# A nanobody at the aromatic pocket of FKBP15-1

A tryptophan, set among other aromatic and aliphatic side chains, marks the pocket of the FKBP-type domain of Arabidopsis thaliana FKBP15-1, a peptidyl-prolyl cis-trans isomerase. This domain was the target for a 116-residue nanobody. All structures and binding outcomes described here were computed, and none was measured in an assay.

Target sequence: GDKIKVHYRGKLTDGTVFDSSFERGDPIEFELGTGQVIPGWDQGLLGACVGEKRKLKIPSKLGYGDNGSPPKIPGGATLIFDTELVAVN

Starting nanobody: QLQLVESGGGLVQAGGSMRLSCAASGSIITYIMGWHRQAPGKQRELVAAILDDVTYYDDSVKGRFTISRDNTKNTVYLQMNSLKVEDTAVYYCARREPSPSPGEYWGQGTQVTVSS

Folding the sequences together gives this model.
Amino acid sequence: GDKIKVHYRGKLTDGTVFDSSFERGDPIEFELGTGQVIPGWDQGLLGACVGEKRKLKIPSKLGYGDNGSPPKIPGGATLIFDTELVAVN
Amino acid sequence: QLQLVESGGGLVQAGGSMRLSCAASGSIITYIMGWHRQAPGKQRELVAAILDDVTYYDDSVKGRFTISRDNTKNTVYLQMNSLKVEDTAVYYCARREPSPSPGEYWGQGTQVTVSS
């Protein structure tokens, strides 16, 4: 339920980067565990501390499923996120 | 709060063309910008999306519709050519992060009516 700020870089298993908050300069802010992000993030970031870096390997069931997120994330994709917890509030 | 304002809709004859615009109150750089449509009694469906230089089109509009953007104006466009009666719908602009959000920010929509 905590509101957290996270920097991340997302890529496909072939190395293709589809998103990066580092290039935007702003971490994403959301309430953890409430479905504001894909289930793989809600589960994968449980218990993280400020400053902690985590690599999340998210199967499609916990990501964007069979439909993907066009144009860059195809259906059935496994997602790899490098994350850094920036703040908890 | 991010605001998305669609414009350019209206009445057009079948075979005609129309260009929709979506002005964003914030940056569109590095976000997925998309056009969805909802015909009466049907579910909202994704029509076209753009992230960087990569585009997606639904099969029903390929070759007829083109999505584009102007990053300096924070505006995304949908050029619609060879319009058909079945293209009649309310067209919605959306912005979302490529990840990790499952959700989208929506405009209020603009009506497109294609008459035979």

Residues are numbered sequentially along each chain, not by an antibody scheme.

In the starting model, the nanobody's CDR3 loop occupied the pocket. Its Pro100 lay against target Tyr8, Ile28, Val37, Ile38 and Trp41, flanked by Ser99 on one side and Ser101 and Pro102 on the other. Leu51, Val54 and Tyr56 of CDR2, with framework Leu46, covered a target loop formed by Pro70, Pro71 and Lys72. Each mutant was made from the best design so far, the baseline, and compared with it. All edits were to the nanobody.

## The CDR3 tip and the edge of CDR2

The mutant carrying Thr55Leu and Pro100Phe was predicted to bind more weakly than the starting design. Thr55 had only grazed target Pro71, whereas Pro100 had sat in the pocket, hydrogen bonding through its backbone to target Ile38 and Tyr64. The mutant could not be placed reliably. A phenyl ring may have fitted poorly where proline had been, though the edits were not tested separately.

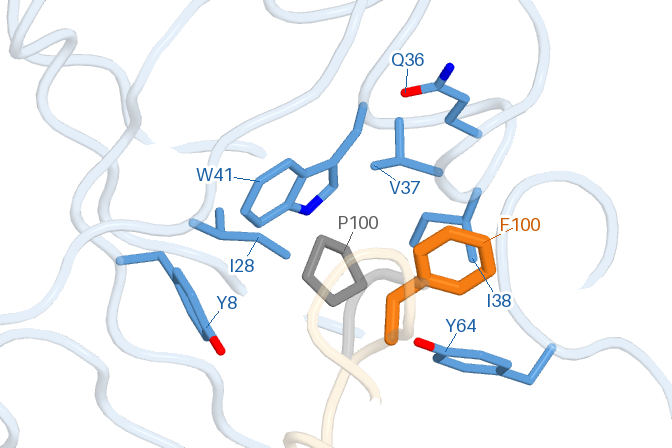
Pro100Phe among target Tyr8, Ile38, Trp41 and Tyr64, with the old side chain gray, the new one orange and target residues blue. These views use one predicted model apiece and draw its polar contacts as dashes; the text follows the consensus of the predictions, so the two can differ.

Tyr31Met with Ala49Phe underperformed in silico. Tyr31, in CDR1, had made no lasting contact, and Ala49, in CDR2, had just brushed target Pro70 and Pro71. No dependable model of the complex emerged, so crowding of those prolines by the larger ring remained only a possibility.

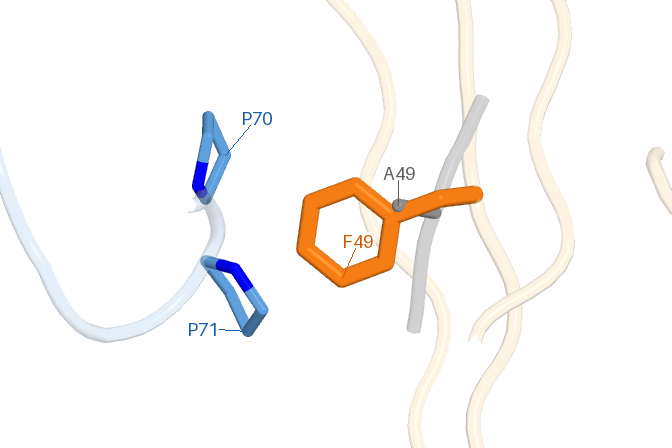
Ala49Phe beside target Pro70 and Pro71.

## The flanks of the CDR3 tip

With Val54Ser and Ser99Pro, predicted binding was stronger, and this mutant became the baseline. Ser54 kept valine's contact with target Pro71 and added a hydrogen bond to Lys72. Ser99 had hydrogen bonded to target Tyr8 and Asp19 and touched Phe18 and Phe81; proline instead rested against Phe18, Tyr64 and Ile73. Binder Ile32 left target Pro71, and binder Asp52 lost its salt bridge to Lys72. Either the new hydrogen bond or the nonpolar packing may have outweighed these losses.

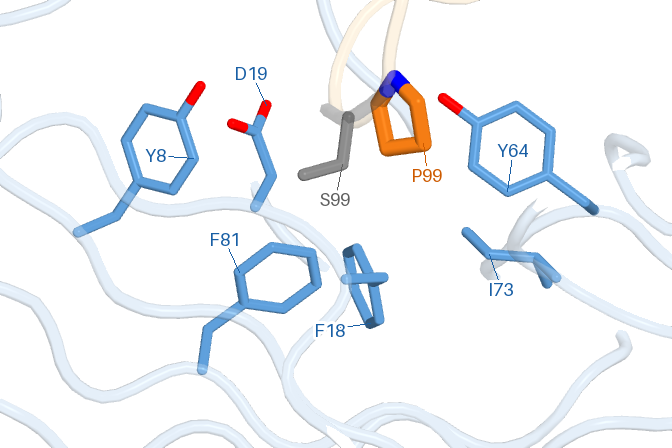
Ser99Pro with target Tyr8, Phe18, Asp19, Tyr64 and Ile73.

Pro99Ser together with Ser101Leu weakened predicted binding. The edits removed the proline ring from target Phe18, Tyr64 and Ile73, along with the hydroxyl through which Ser101 had bonded to the backbone of target Gln36. The mutant's position was too uncertain to show which change mattered.

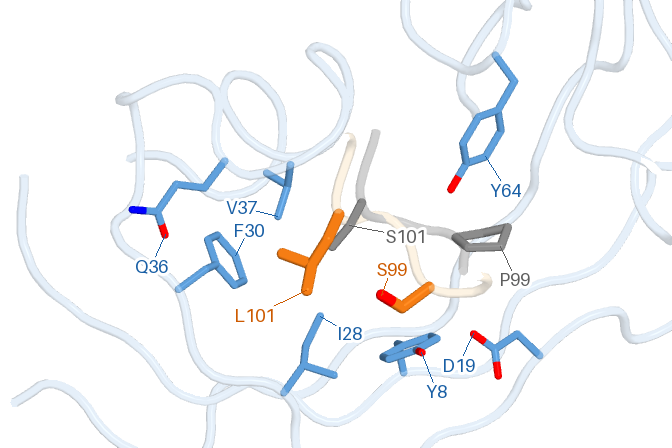
Pro99Ser and Ser101Leu with target Tyr8, Asp19, Gln36 and Tyr64.

Pro99Ser paired with Pro102Arg was predicted to bind far more tightly, and both edits were carried forward alongside Ser54. Pro102 had touched target Val37; Arg102 lay against Val37 and Ile38 and made a backbone-to-backbone hydrogen bond with Gln36. Proline lacks an amide hydrogen, so replacing it plausibly supplied a missing donor. The restored Ser99 bonded through its backbone to target Tyr8 and touched Phe18 and Tyr64, while Ser54 lost its hydrogen bond to target Lys72.

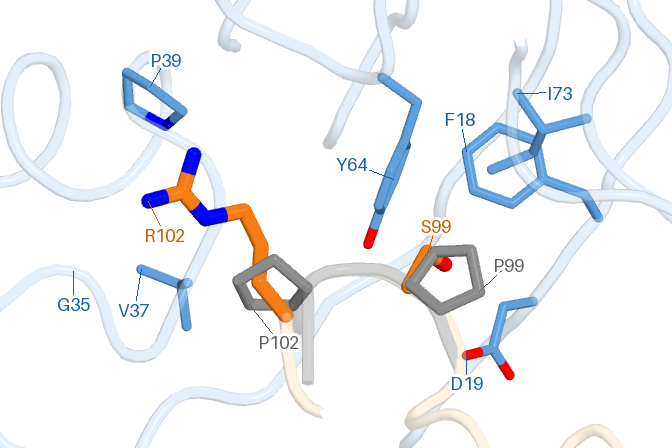
Pro99Ser and Pro102Arg with target Phe18, Val37, Tyr64 and Ile73.

## The target's proline loop and the pocket rim

Tyr56Phe and Ser99Asp made predicted binding much weaker. Tyr56 had covered target Pro70 and Pro71, and Ser99 had sat against target Phe18 and Tyr64. The mutant had no trustworthy placement. A carboxylate would plausibly be costly among those rings and near target Asp19.

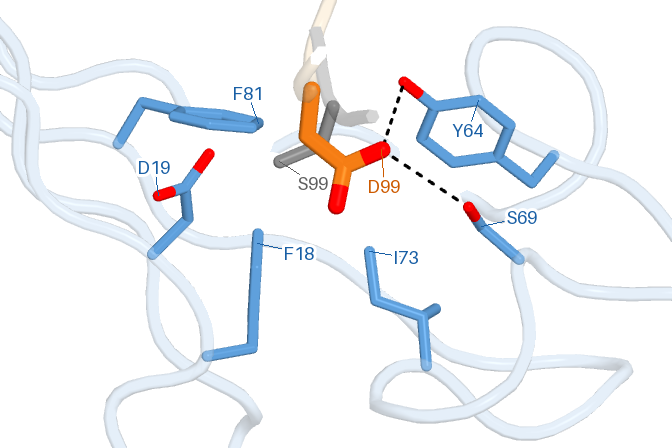
Ser99Asp near target Phe18, Asp19 and Tyr64.

The Arg96Trp and Arg102Ser mutant underperformed by a wide margin in silico. Arg96, in CDR3, had hydrogen bonded to the backbone of target Pro70, and Arg102 had reached across target Val37 and Ile38. A rigid indole may not have reproduced that bond, and serine offered little packing surface, but no reliable complex was available to confirm either idea.

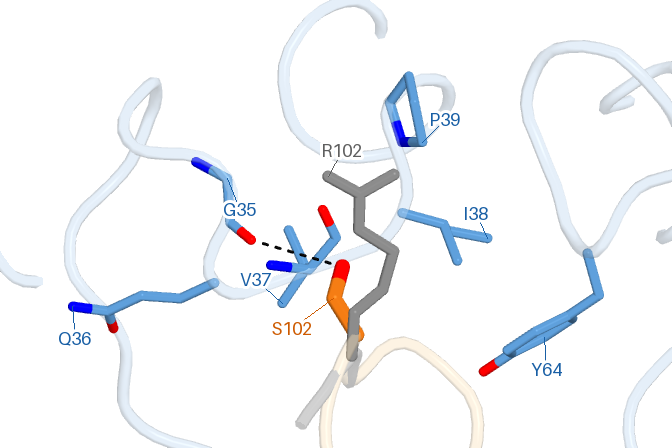
Arg102Ser beside target Gln36, Val37 and Ile38.

Pro98Ala with Ser101Pro was predicted to bind far more weakly. Pro98 had only skimmed target Tyr64, to which the Ser101 backbone had hydrogen bonded. Removing one proline and introducing another could have reshaped CDR3, although the mutant's binding geometry was unresolved.

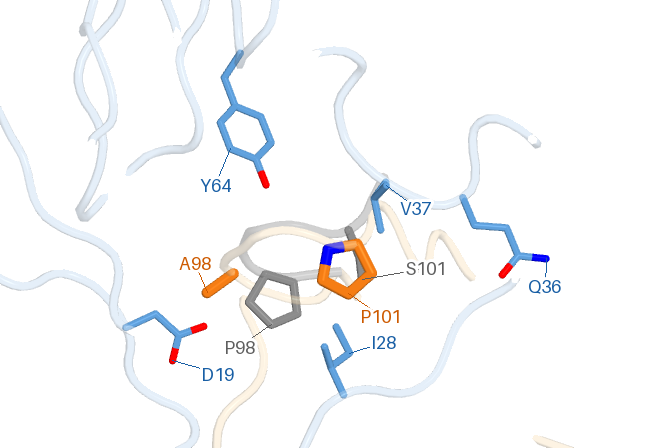
Ser101Pro and Pro98Ala with target Asp19, Gln36 and Tyr64.

For Leu51Gly with Ser99Arg, predicted binding was much weaker. Glycine gave up leucine's packing against target Pro71 and Lys72, and binder Ser54 also came away from Lys72. Arg99 kept serine's contacts, reached target Ile73 and added hydrogen bonds to Asp19 and Ser69. Binder Ile32, Pro98 and Pro100 gained contacts too. The loosened CDR2 patch, or the cost of confining a charge, may have outweighed all these additions.

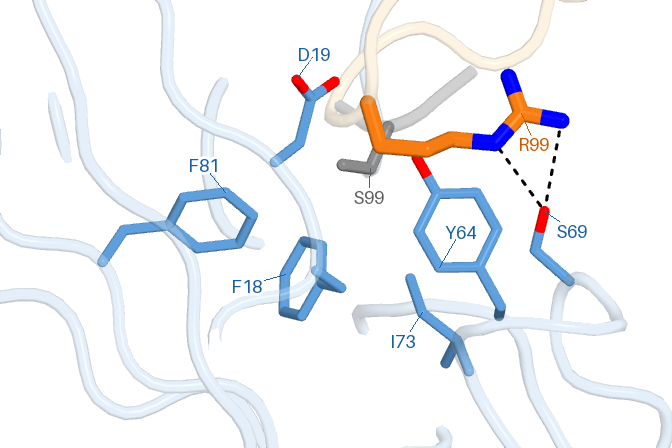
Ser99Arg among target Phe18, Asp19, Tyr64, Ser69 and Ile73.

Tyr56Phe combined with Ser99Asn underperformed the baseline in silico. Phe56 covered target Pro70 and Pro71 as tyrosine had. Asn99 retained serine's contacts, touched target Ile73 and hydrogen bonded to Tyr64 and Ser69, so the contacts did not explain the decline. It was smaller than for the otherwise identical Asp99 mutant, suggesting that a neutral amide suited this site better than a negative charge.

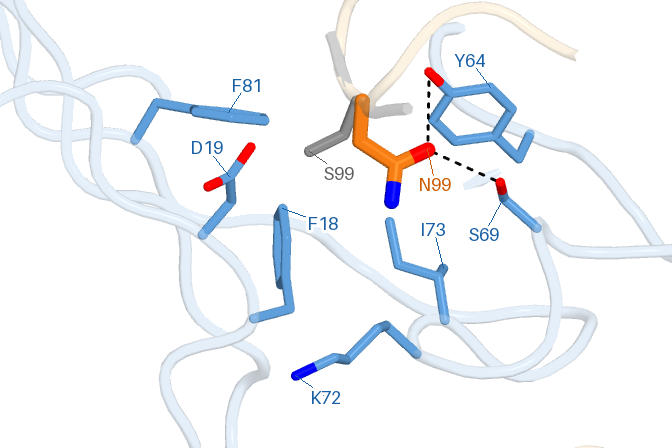
Ser99Asn among target Phe18, Tyr64, Ser69 and Ile73.

## CDR3 along target Gln36 to Ile38

Ser101Leu and Arg102Leu gave stronger predicted binding, and both entered the baseline. Leu101 preserved the backbone hydrogen bond to target Tyr64. Leu102 kept arginine's backbone bond to target Gln36 and its contacts with Val37 and Ile38, and also reached Tyr64. A positive charge was evidently unnecessary here, and leucine probably matched this largely nonpolar surface better.

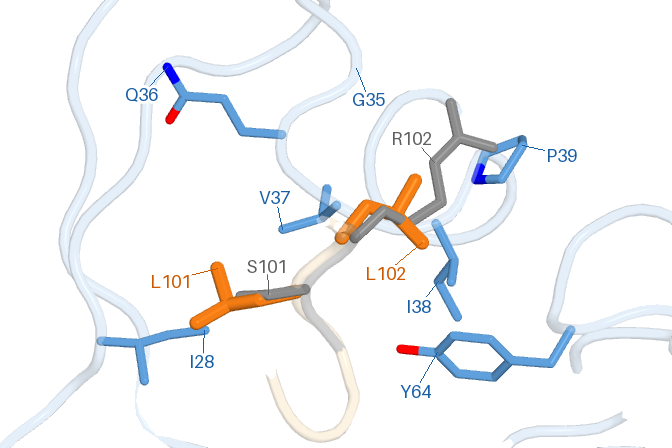
Arg102Leu and Ser101Leu with target Gln36, Val37, Ile38 and Tyr64.

Pro100Met with Leu101Tyr sharply weakened predicted binding. Methionine still occupied the pocket, contacting target Val37 and Ile38 in place of Ile28. Tyr101 leaned on target Ile28 but lost the backbone bond to Tyr64. Binder Ser99 picked up such a bond, yet lost its packing against target Phe18 and Tyr64, and binder Leu102 also left Tyr64. The rigid proline may have been holding its neighbours in position, though the bulky tyrosine could also have displaced them.

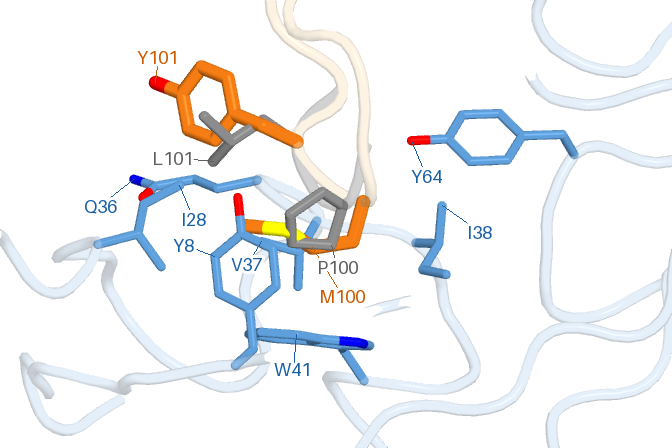
Pro100Met and Leu101Tyr with target Tyr8, Ile28, Trp41 and Tyr64.

## The CDR2 patch and both sides of the pocket

The mutant with Tyr56Arg and Leu101Glu was predicted to bind more weakly. Arg56 still lay on target Pro70 and Pro71, and Glu101 kept the backbone bond to target Tyr64, while binder Ala49 and Ser99 gained contacts. Nothing in these contacts accounted for the result, although partly removing water from the new charges may have carried a cost.

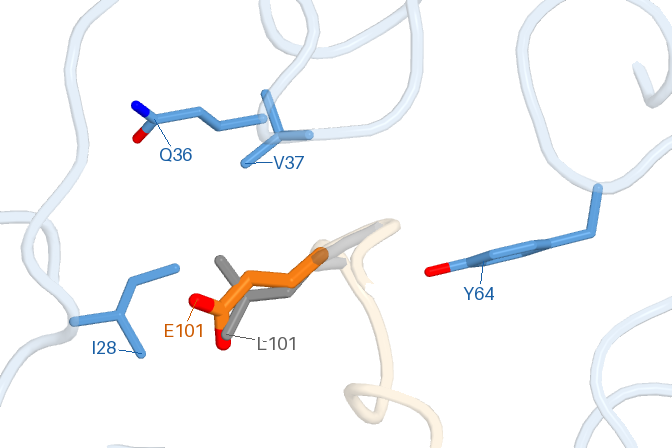
Leu101Glu near target Ile28, Gln36, Val37 and Tyr64.

Ser54Gly with Leu102Ile underperformed in silico. Glycine lost serine's contacts with target Pro71 and Lys72, and binder Tyr56 slipped off Pro70. Ile102 held on to target Gln36, Val37 and Ile38 but missed Tyr64, perhaps because isoleucine branches closer to the backbone. Gains elsewhere, including a salt bridge from binder Asp53 to target Lys72, did not compensate.

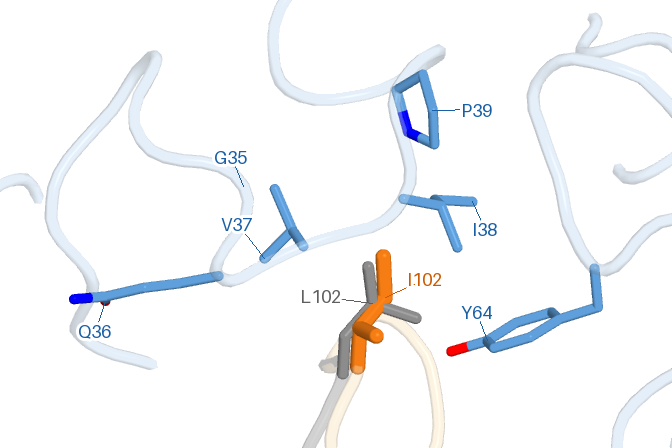
Leu102Ile beside target Gln36, Val37, Ile38 and Tyr64.

After Pro98Met and Ser99Ile, predicted binding was weaker. Met98, like proline, made only glancing contact. Ile99 extended serine's packing to target Ile73 and Phe81 and bonded through its backbone to Tyr8, while binder Pro100 exchanged target Phe81 for Ile38. Binder Ser54 and Arg96 gained hydrogen bonds. The richer contacts offered no clear explanation, though isoleucine may have nudged the loop tip.

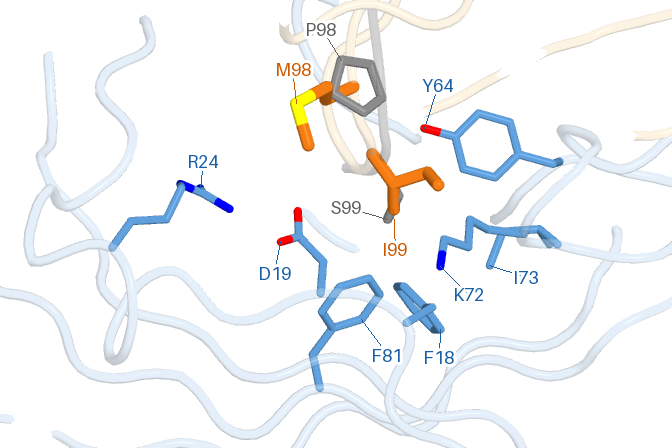
Ser99Ile and Pro98Met with target Phe18, Arg24, Tyr64, Ile73 and Phe81.

Ser54Val and Leu101Ser left predicted binding about the same, and the baseline was retained. Val54 touched target Pro71 and Lys72 as serine had, and Ser101 kept the backbone bond to target Tyr64, although Pro100 lost contact with target Phe81. This mutant differed from the starting nanobody only by Pro102Leu, which therefore appeared sufficient for most of the overall gain.

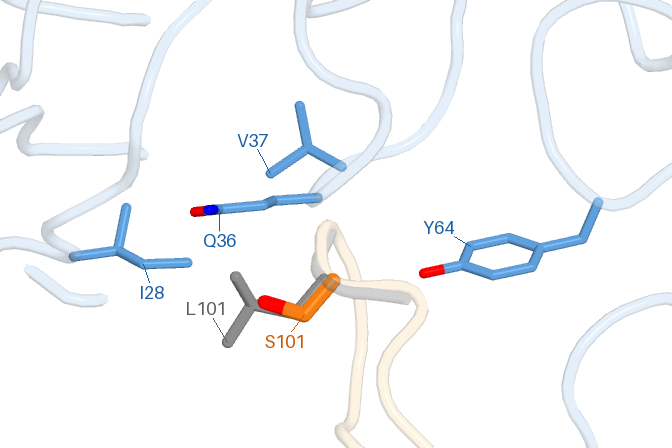
Leu101Ser near target Ile28, Gln36, Val37 and Tyr64.

## The whole interface

The best design carried Val54Ser, Ser101Leu and Pro102Leu. It was predicted to bind far more tightly than the starting nanobody, and its interface was modelled with confidence.

Final nanobody: QLQLVESGGGLVQAGGSMRLSCAASGSIITYIMGWHRQAPGKQRELVAAILDDSTYYDDSVKGRFTISRDNTKNTVYLQMNSLKVEDTAVYYCARREPSPLLGEYWGQGTQVTVSS

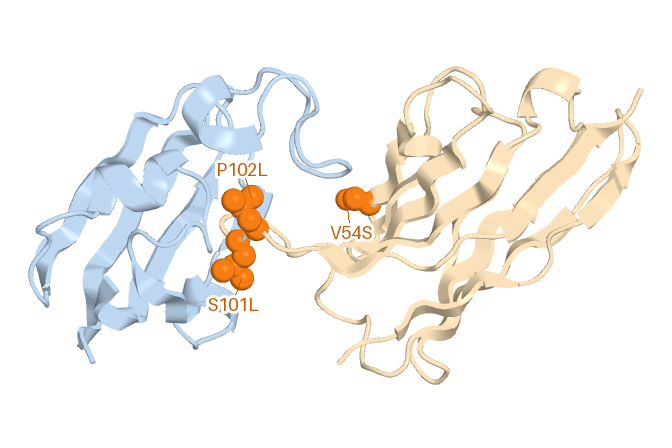
The final complex, with the target pale blue, the nanobody pale orange and side chains that differ from the start as orange spheres.

The predictions favored a CDR3 that seated Pro100 against target Tyr8, Ile28, Trp41 and Phe81, with backbone hydrogen bonds to Gln36, Ile38 and Tyr64. The clearest gain came at binder position 102, where leucine offered both a backbone amide and a nonpolar side chain spanning target Val37, Ile38 and Tyr64. The favored designs kept position 99 compact, as serine or proline, while serine or leucine could serve at 101 alongside Leu102. Against the target's Pro70 to Lys72 loop, they retained Leu46, Leu51 and Tyr56, with serine or valine at 54.

The changes to avoid were less certain, because edits came in pairs. The predictions disfavored mutants with large residues replacing Pro100, larger or charged residues at 99, proline at 101, glycine at 51 or 54, or new charges at 56 and 101. Added contacts often accompanied weaker predicted binding, so preserving the fit of the loop seemed to matter more than touching more of the target.